Side-chain swaps in a nanobody against tRNA 2-thiouridine synthesizing protein A

Target, tRNA 2-thiouridine synthesizing protein A from Actinomycetes: MERLPDGAHLLRGGDLGCARLLVLLRQEAKQLPEGAVVHLETSDPIAPIDLPAWCRITGHGYLGPVEDEGVPRYGVRLSPVAKATDPQFPWRVVG

Starting nanobody, numbered sequentially along the chain: DVQLQASGGGSVQAGGSLRLSCVASQNIFSFDMLGWYRQVPGSQRERVALITDEGIDYAGSVEGRFTISRDNAKNSIYLQMNNLKPEDSAVYYCRASDSYSYWGQGTQVTVSS

The two are predicted to dock like this:
């Protein structure tokens, strides 16, 4: 995961849809400190609609759209009290 | 590939009710999220209701009036819409997710005052 100058972490989704990006976020977040801010980069038009709901269900913080370089980016603050999700199914909460 | 077929739209006067149905081509218990979204031409698509293992999440504008449900035996997702208002007029799309997203083709709901 790429580190940005302001201390946030960039996760580039490429051609992945939002759900696949959230699967990647789960895996990559294991290497991040508690409370890390992640900028999710994706062209999936559903992302600004799903991410607030996903954050609400899991307990992460949704920060909204953030500055990008041509592909939209959306901010998420990882919460240490958020519920874990399934490795393959990002809307399935475990534990 | 998963296919979703939406139906049940139509025209109704304000205060009326409609029930939308969405039939999947495979078992819906394998999806981690099922939902209904809506879109007015020229506007961004918006969330109406979601079902996950954590429960049901409604948009504030429809809470108390709309009920999302599922019937795994019929591979179907439903949206019961009561006390309809003109601002509920939109194309309604069902959705299922399993780390990919699958969308229905849409069904038009028109509410006249």
């Amino acid at each position: 995961m790429e580190r940005l100058p302001d201390g946030a972490h960039l996760l580039r989704g490429g051609d992945l849809g939002c759900a696949r990006l959230l699967v990647l976020l789960r895996q990559e977040a294991k290497q991040l400190p508690e409370g890390a801010v992640v900028h999710l980069e994706t062209s999936d038009p559903i992302a600004p609609i799903d991410l607030p709901a996903w954050c609400r269900i899991t307990g992460h913080g949704y920060l909204g759209p953030v500055e990008d370089e041509g592909v939209p980016r959306y901010g998420v603050r990882l919460s240490p009290v958020a519920k874990a999700t399934d490795p393959q199914f990002p809307w399935r909460v475990v534990g | 590939d998963v296919q979703l077929q939406a139906s049940g739209g139509g025209s109704v006067q304000a205060g009326g009710s409609l029930r939308l149905s969405c039939v999947a081509s495979q078992n819906i218990f394998s999806f981690d999220m099922l939902g209904w979204y809506r879109q007015v031409p020229g506007s961004q698509r918006e969330r109406v209701a979601l079902i996950t293992d954590e429960g049901i999440d409604y948009a504030g504008s429809v809470e108390g009036r709309f009920t999302i449900s599922r019937d795994n035996a019929k591979n179907s997702i439903y949206l019961q819409m009561n006390n309809l208002k003109p601002e509920d007029s939109a194309v309604y799309y069902c959705r299922a997710s399993d780390s990919y997203s699958y969308w229905g083709q849409g069904t038009q709901v028109t509410v006249s005052s």

All structures and binding effects here are computed estimates that only experiments could confirm.

1. Against the target, the D32V mutant is predicted to perform far worse than the starting design. In CDR1, the binder's Asp32 rests against target Phe89, Trp91 and Arg92 and hydrogen-bonds to the Trp91 backbone. Valine's side chain cannot make that bond, which may explain why the mutant has no reliable modelled pose. Asp32 stays.

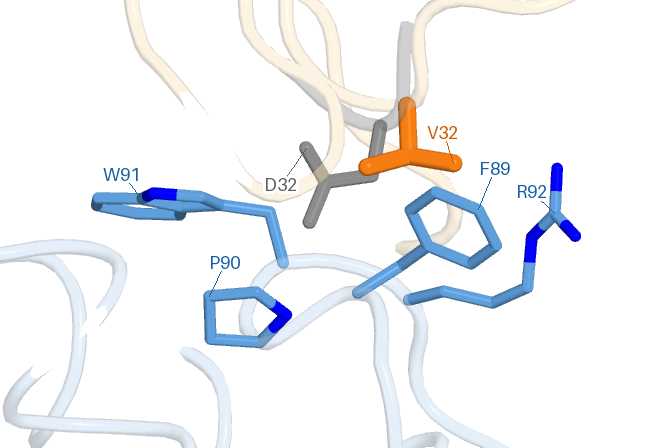
D32V beside target Phe89, Trp91 and Arg92, with the old side chain gray, the new one orange and target residues blue. Each close-up shows one of several predicted models, with close polar atoms joined by dashes; the description keeps to bonds found in a majority of the models.

2. The D53S/S99G mutant, built from the starting design, is predicted to be the stronger binder. In CDR2, Ser53 trades a salt bridge with target Arg92 for a hydrogen bond to the target's Val93 backbone. In CDR3, where serine only grazed the target, Gly99 forms a backbone-to-backbone hydrogen bond with target Arg20. Either swap could be responsible, and both carry forward.

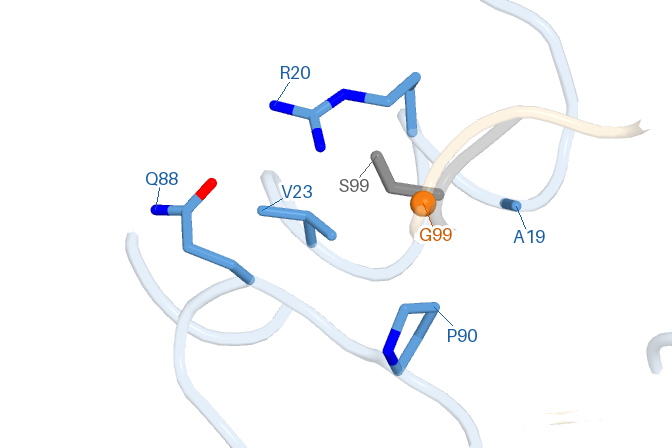
S99G near target Ala19, Arg20 and Val23.

3. The binder is altered by M33F/E54Y, and its predicted grip loosens sharply, leaving no dependable pose. Met33 in CDR1 lay against target Trp91, while Glu54 in CDR2 touched target Ile57 and Val93 and paired with Lys83. The rigid aromatic replacements may crowd these spots. Neither is kept.

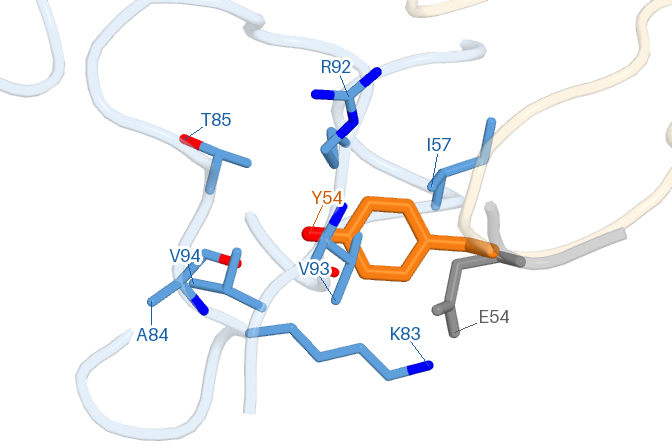
E54Y, laid onto the earlier design's pose, near target Ile57, Lys83 and Val93.

4. Against the target, S97R/Y100W is predicted to fare far worse than the best design so far. In CDR3, Arg97 merely brushes the target, as serine did, and Trp100 loses tyrosine's contact with target Arg20. The added bulk seems to buy nothing, and both swaps are dropped.

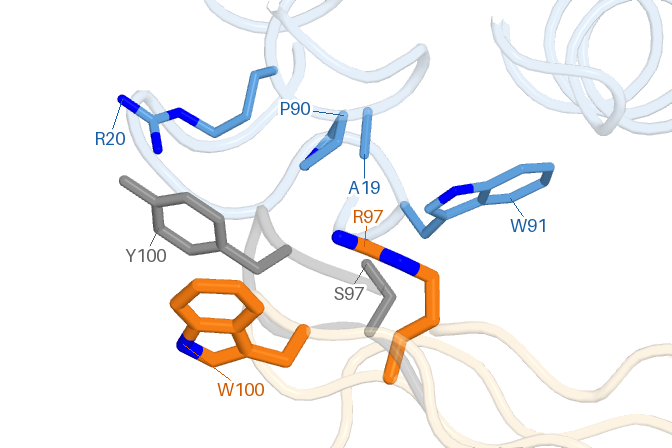
S97R/Y100W near target Ala19, Arg20 and Trp91.

5. The D32T/Y100N mutant, made from the best design so far, is much the weaker binder in the model. Thr32 keeps aspartate's packing but loses the hydrogen bond to target Trp91, and Asn100 lets go of target Arg20. The binder's Tyr37 and Thr52 also lose packing, suggesting a wider disturbance. The pair is discarded.

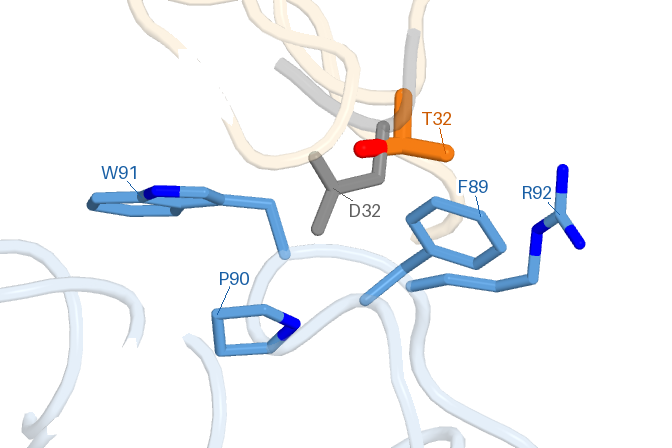
D32T beside target Phe89, Trp91 and Arg92.

6. The binder receives S53R/Y100W, which loosens its predicted grip. Trp100 does lean on target Arg20 this time, but Arg53 gives up serine's bond to target Val93 and finds no lasting partner. Repulsion from target Arg92 may contribute. Neither swap stays.

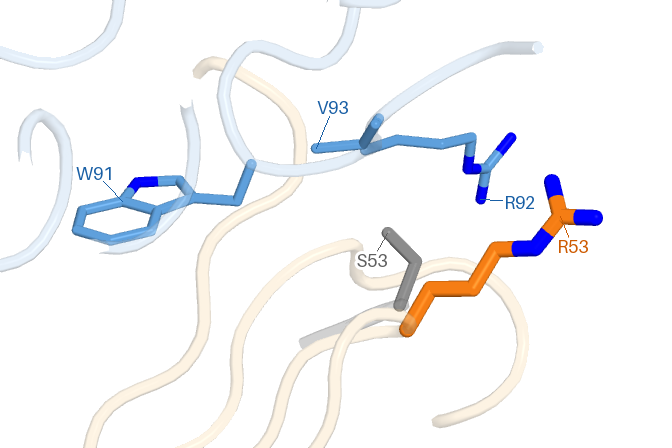
S53R near target Trp91, Arg92 and Val93.

7. Against the target, S53Q/E54G is predicted to outperform the best design so far. Gln53 lies along target Arg92 and hydrogen-bonds to it, while its backbone bonds to those of target Trp91 and Val93. Gly54 gives up glutamate's packing and its salt bridge to target Lys83, but also bonds to the Trp91 backbone. Glycine's flexibility may let CDR2 settle closer, and the binder's Arg47, Thr52 and Asp57 gain packing against a target helix. Both swaps carry forward.

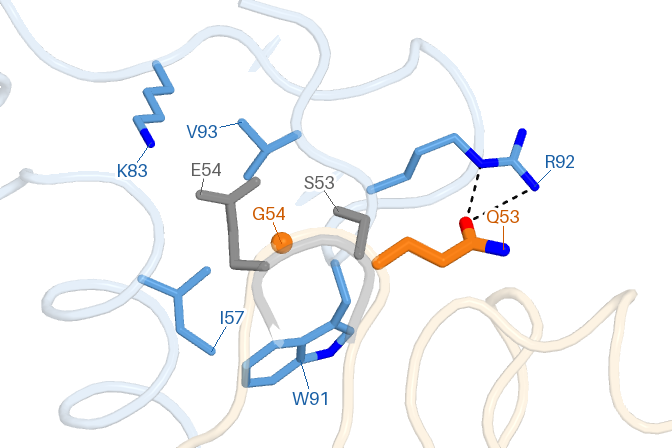
S53Q/E54G beside target Trp91, Arg92 and Val93.

8. Built from this new best design, T52L/G99R is expected to be the weaker binder. Leu52 in CDR2 touches target Ile57 and Trp91 as threonine did, and Arg99 reaches target Gln88 and Phe89. The binder's Asp32 gains a salt bridge to target Arg92 but loses its bond to Trp91, and Tyr37 loses its bond to target Asp50. Those losses may outweigh the gains. The mutant is set aside.

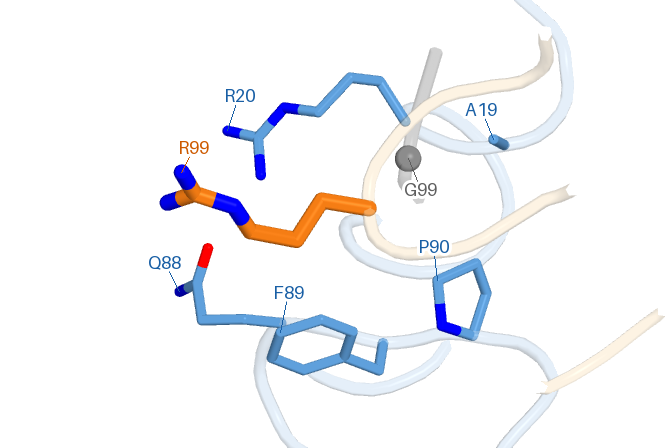
G99R near target Arg20, Gln88 and Phe89.

9. The binder is altered by D57K/D98Y, and its modelled grip weakens greatly. Asp57 in CDR2 sat against target Ala53 and Ile57 and formed a salt bridge with Arg56. Lysine loses all of this, plausibly because it brings a like charge to that arginine. Tyr98 in CDR3 gains packing with target Phe89, but the binder's Gln53 and Gly54 lose their bonds to target Trp91. Both swaps are dropped.

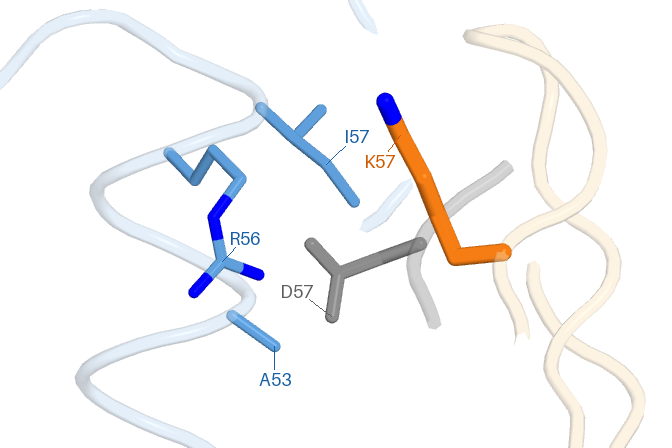
D57K near target Ala53, Arg56 and Ile57.

10. Against the target, L34M is predicted to do better than the best design so far. Neither leucine nor methionine at this CDR1 position makes steady contact with the target, so contacts do not explain the gain. Methionine might adjust the nanobody's internal packing. It carries forward.

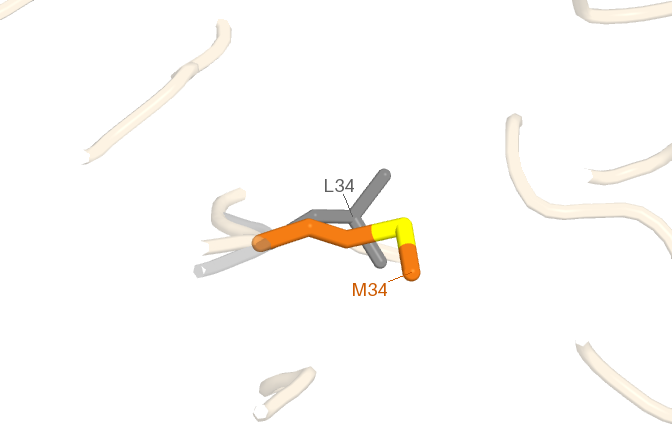
L34M, with no target residue close enough to be drawn.

11. The S30N/G55Q mutant, built on the Met34 design, is predicted to be far weaker. Asn30 in CDR1 only skims target Phe89, as serine did. Gln55 in CDR2 adds packing and a hydrogen bond with target Ile57, which glycine hardly reached. However, the binder's Thr52 loses Ile57, and Arg47 and Gln53 lose bonds to the target backbone, so the new side chain may displace its neighbours. Neither swap is kept.

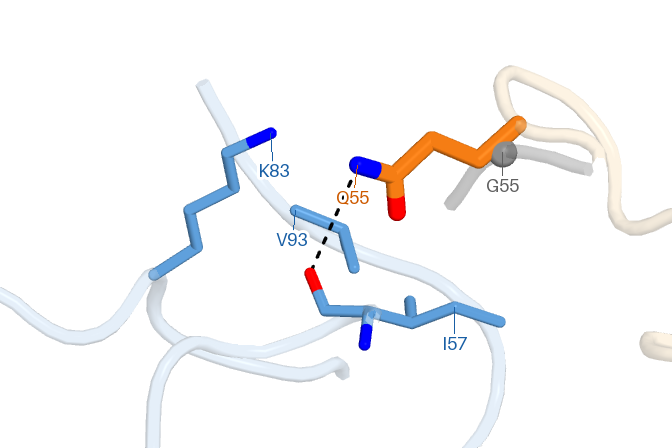
G55Q near target Ile57, Lys83 and Val93.

12. The binder takes on D32N/R95F, and its computed grip slackens severely, with no trustworthy pose. Asparagine keeps the shape of Asp32 but removes its charge. Phenylalanine cannot replace the salt bridge between CDR3's Arg95 and target Asp50. Either loss could matter, and both swaps are discarded.

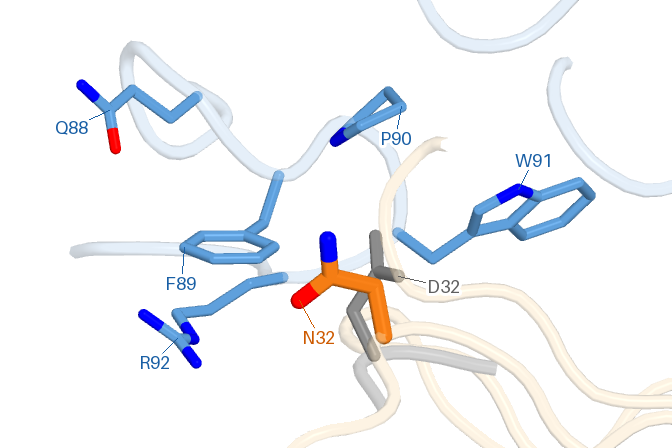
D32N, laid onto the earlier design's pose, near target Phe89, Trp91 and Arg92.

13. Against the target, D57G is predicted to perform far worse than the best design so far. Glycine forfeits the salt bridge with target Arg56 and the packing against target Ala53 and Ile57, and the binder's Arg47, Thr52 and Gln53 lose contacts too. This lone swap suggests that Asp57 helps seat the surrounding surface, so aspartate stays.

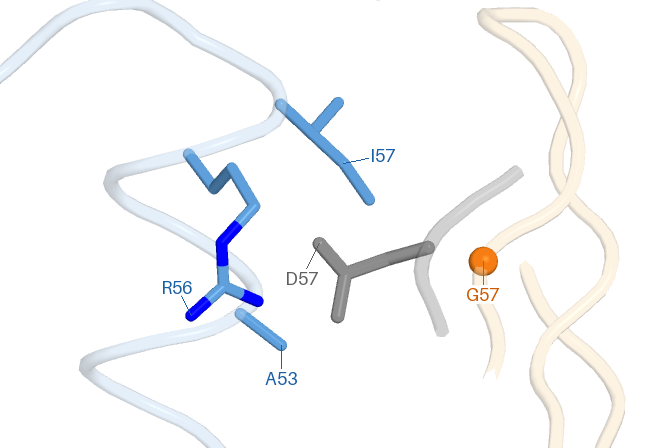
D57G near target Ala53, Arg56 and Ile57.

14. The R95N mutant, made from the best design so far, is expected to bind far more weakly. Arg95 lay against target Ile46 and paired with Asp50, whereas the short, neutral asparagine holds neither. Arginine's reach and charge probably both help here, and it is retained.

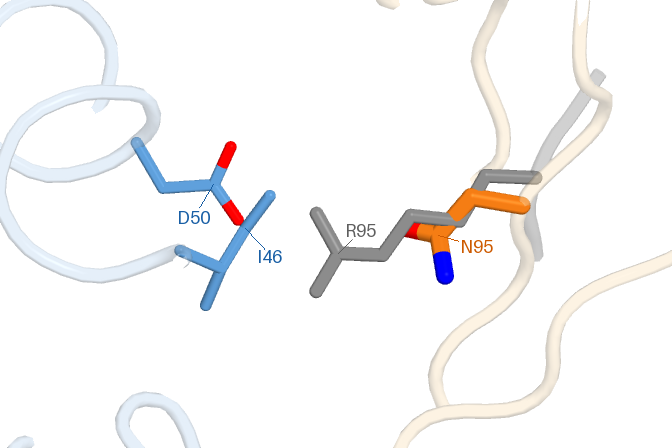
R95N near target Ile46 and Asp50.

15. The binder is altered by D32E/D57E, which greatly loosens its predicted grip. Both glutamates preserve the aspartates' charge and contacts, and Glu32 even adds packing with target Pro90. The contacts do not account for the drop, though the extra length may strain the fit at either site. Both aspartates stay.

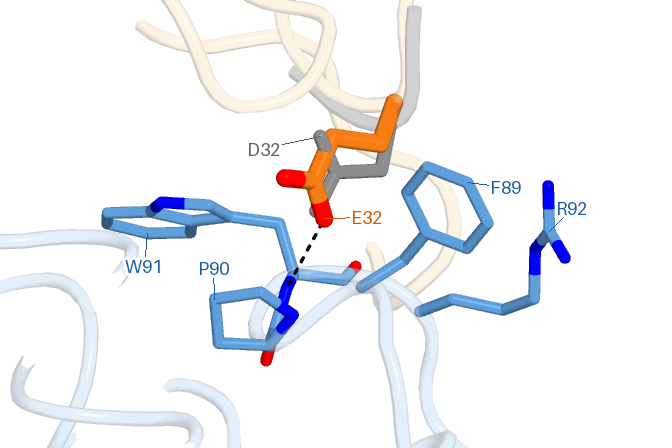
D32E beside target Phe89, Pro90 and Trp91.

16. Against the target, D32G/Q53S is predicted to fall far short of the best design so far. Gly32 loses aspartate's packing and its hydrogen bond to target Trp91. Ser53 bonds to the target's Val93 backbone but lacks glutamine's hold on Trp91 and Arg92, and the binder's Gly54 loses its Trp91 bond too. The hold on this target loop appears to unravel, and neither swap is kept.

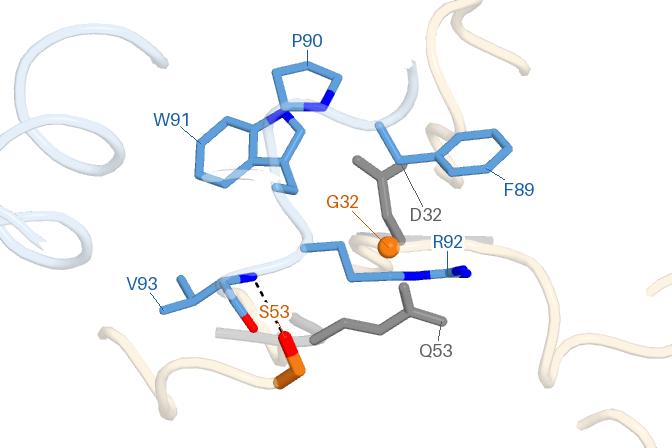
D32G/Q53S near target Phe89, Trp91, Arg92 and Val93.

The best design overall is mutant 10, which differs from the start by L34M/D53Q/E54G/S99G. It has a confidently modelled interface and is predicted to bind far better than the starting nanobody.

Final sequence: DVQLQASGGGSVQAGGSLRLSCVASQNIFSFDMMGWYRQVPGSQRERVALITQGGIDYAGSVEGRFTISRDNAKNSIYLQMNNLKPEDSAVYYCRASDGYSYWGQGTQVTVSS

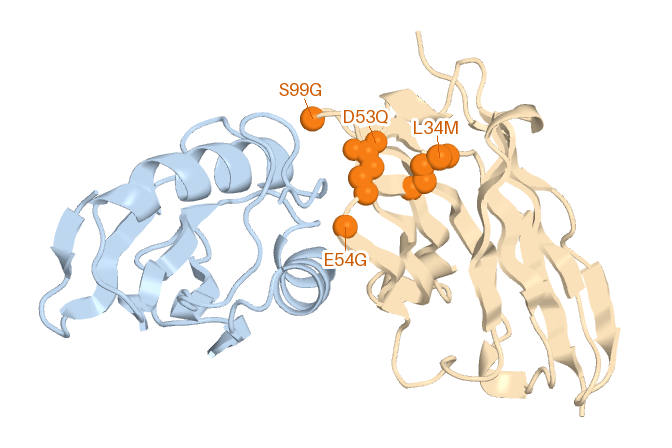
The final complex, with the target pale blue, the binder pale orange and the side chains that differ from the start as orange spheres.

The predictions favor a binder that closely embraces the target loop from Phe89 to Val93. The binder's Asp32, Met33, Leu50 and Thr52 surround target Trp91, while a neutral, polar Gln53 and a flexible Gly54, introduced together, bond to the loop's backbone. Position 32 appears to want a short, acidic side chain: every mutant that replaced it fared far worse, although only valine was tested alone.

On the neighbouring helix, the predictions favor complementary charges, with the binder's Asp57 facing target Arg56 and its Arg95 facing target Asp50. Framework residues Tyr37, Gln44, Arg47 and Trp103 complete the interface around target Ile46, Ile49, Asp50 and Ala53. Met34 is favored without any steady contact, and Gly99 arrived as part of a favorable pair.

The models argue against removing either salt bridge and, from paired swaps only, against lengthening the two aspartates, placing positive charge at binder positions 53 or 57, or adding bulk in CDR2 and CDR3. A new contact is a poor bargain if established hydrogen bonds are lost along with it.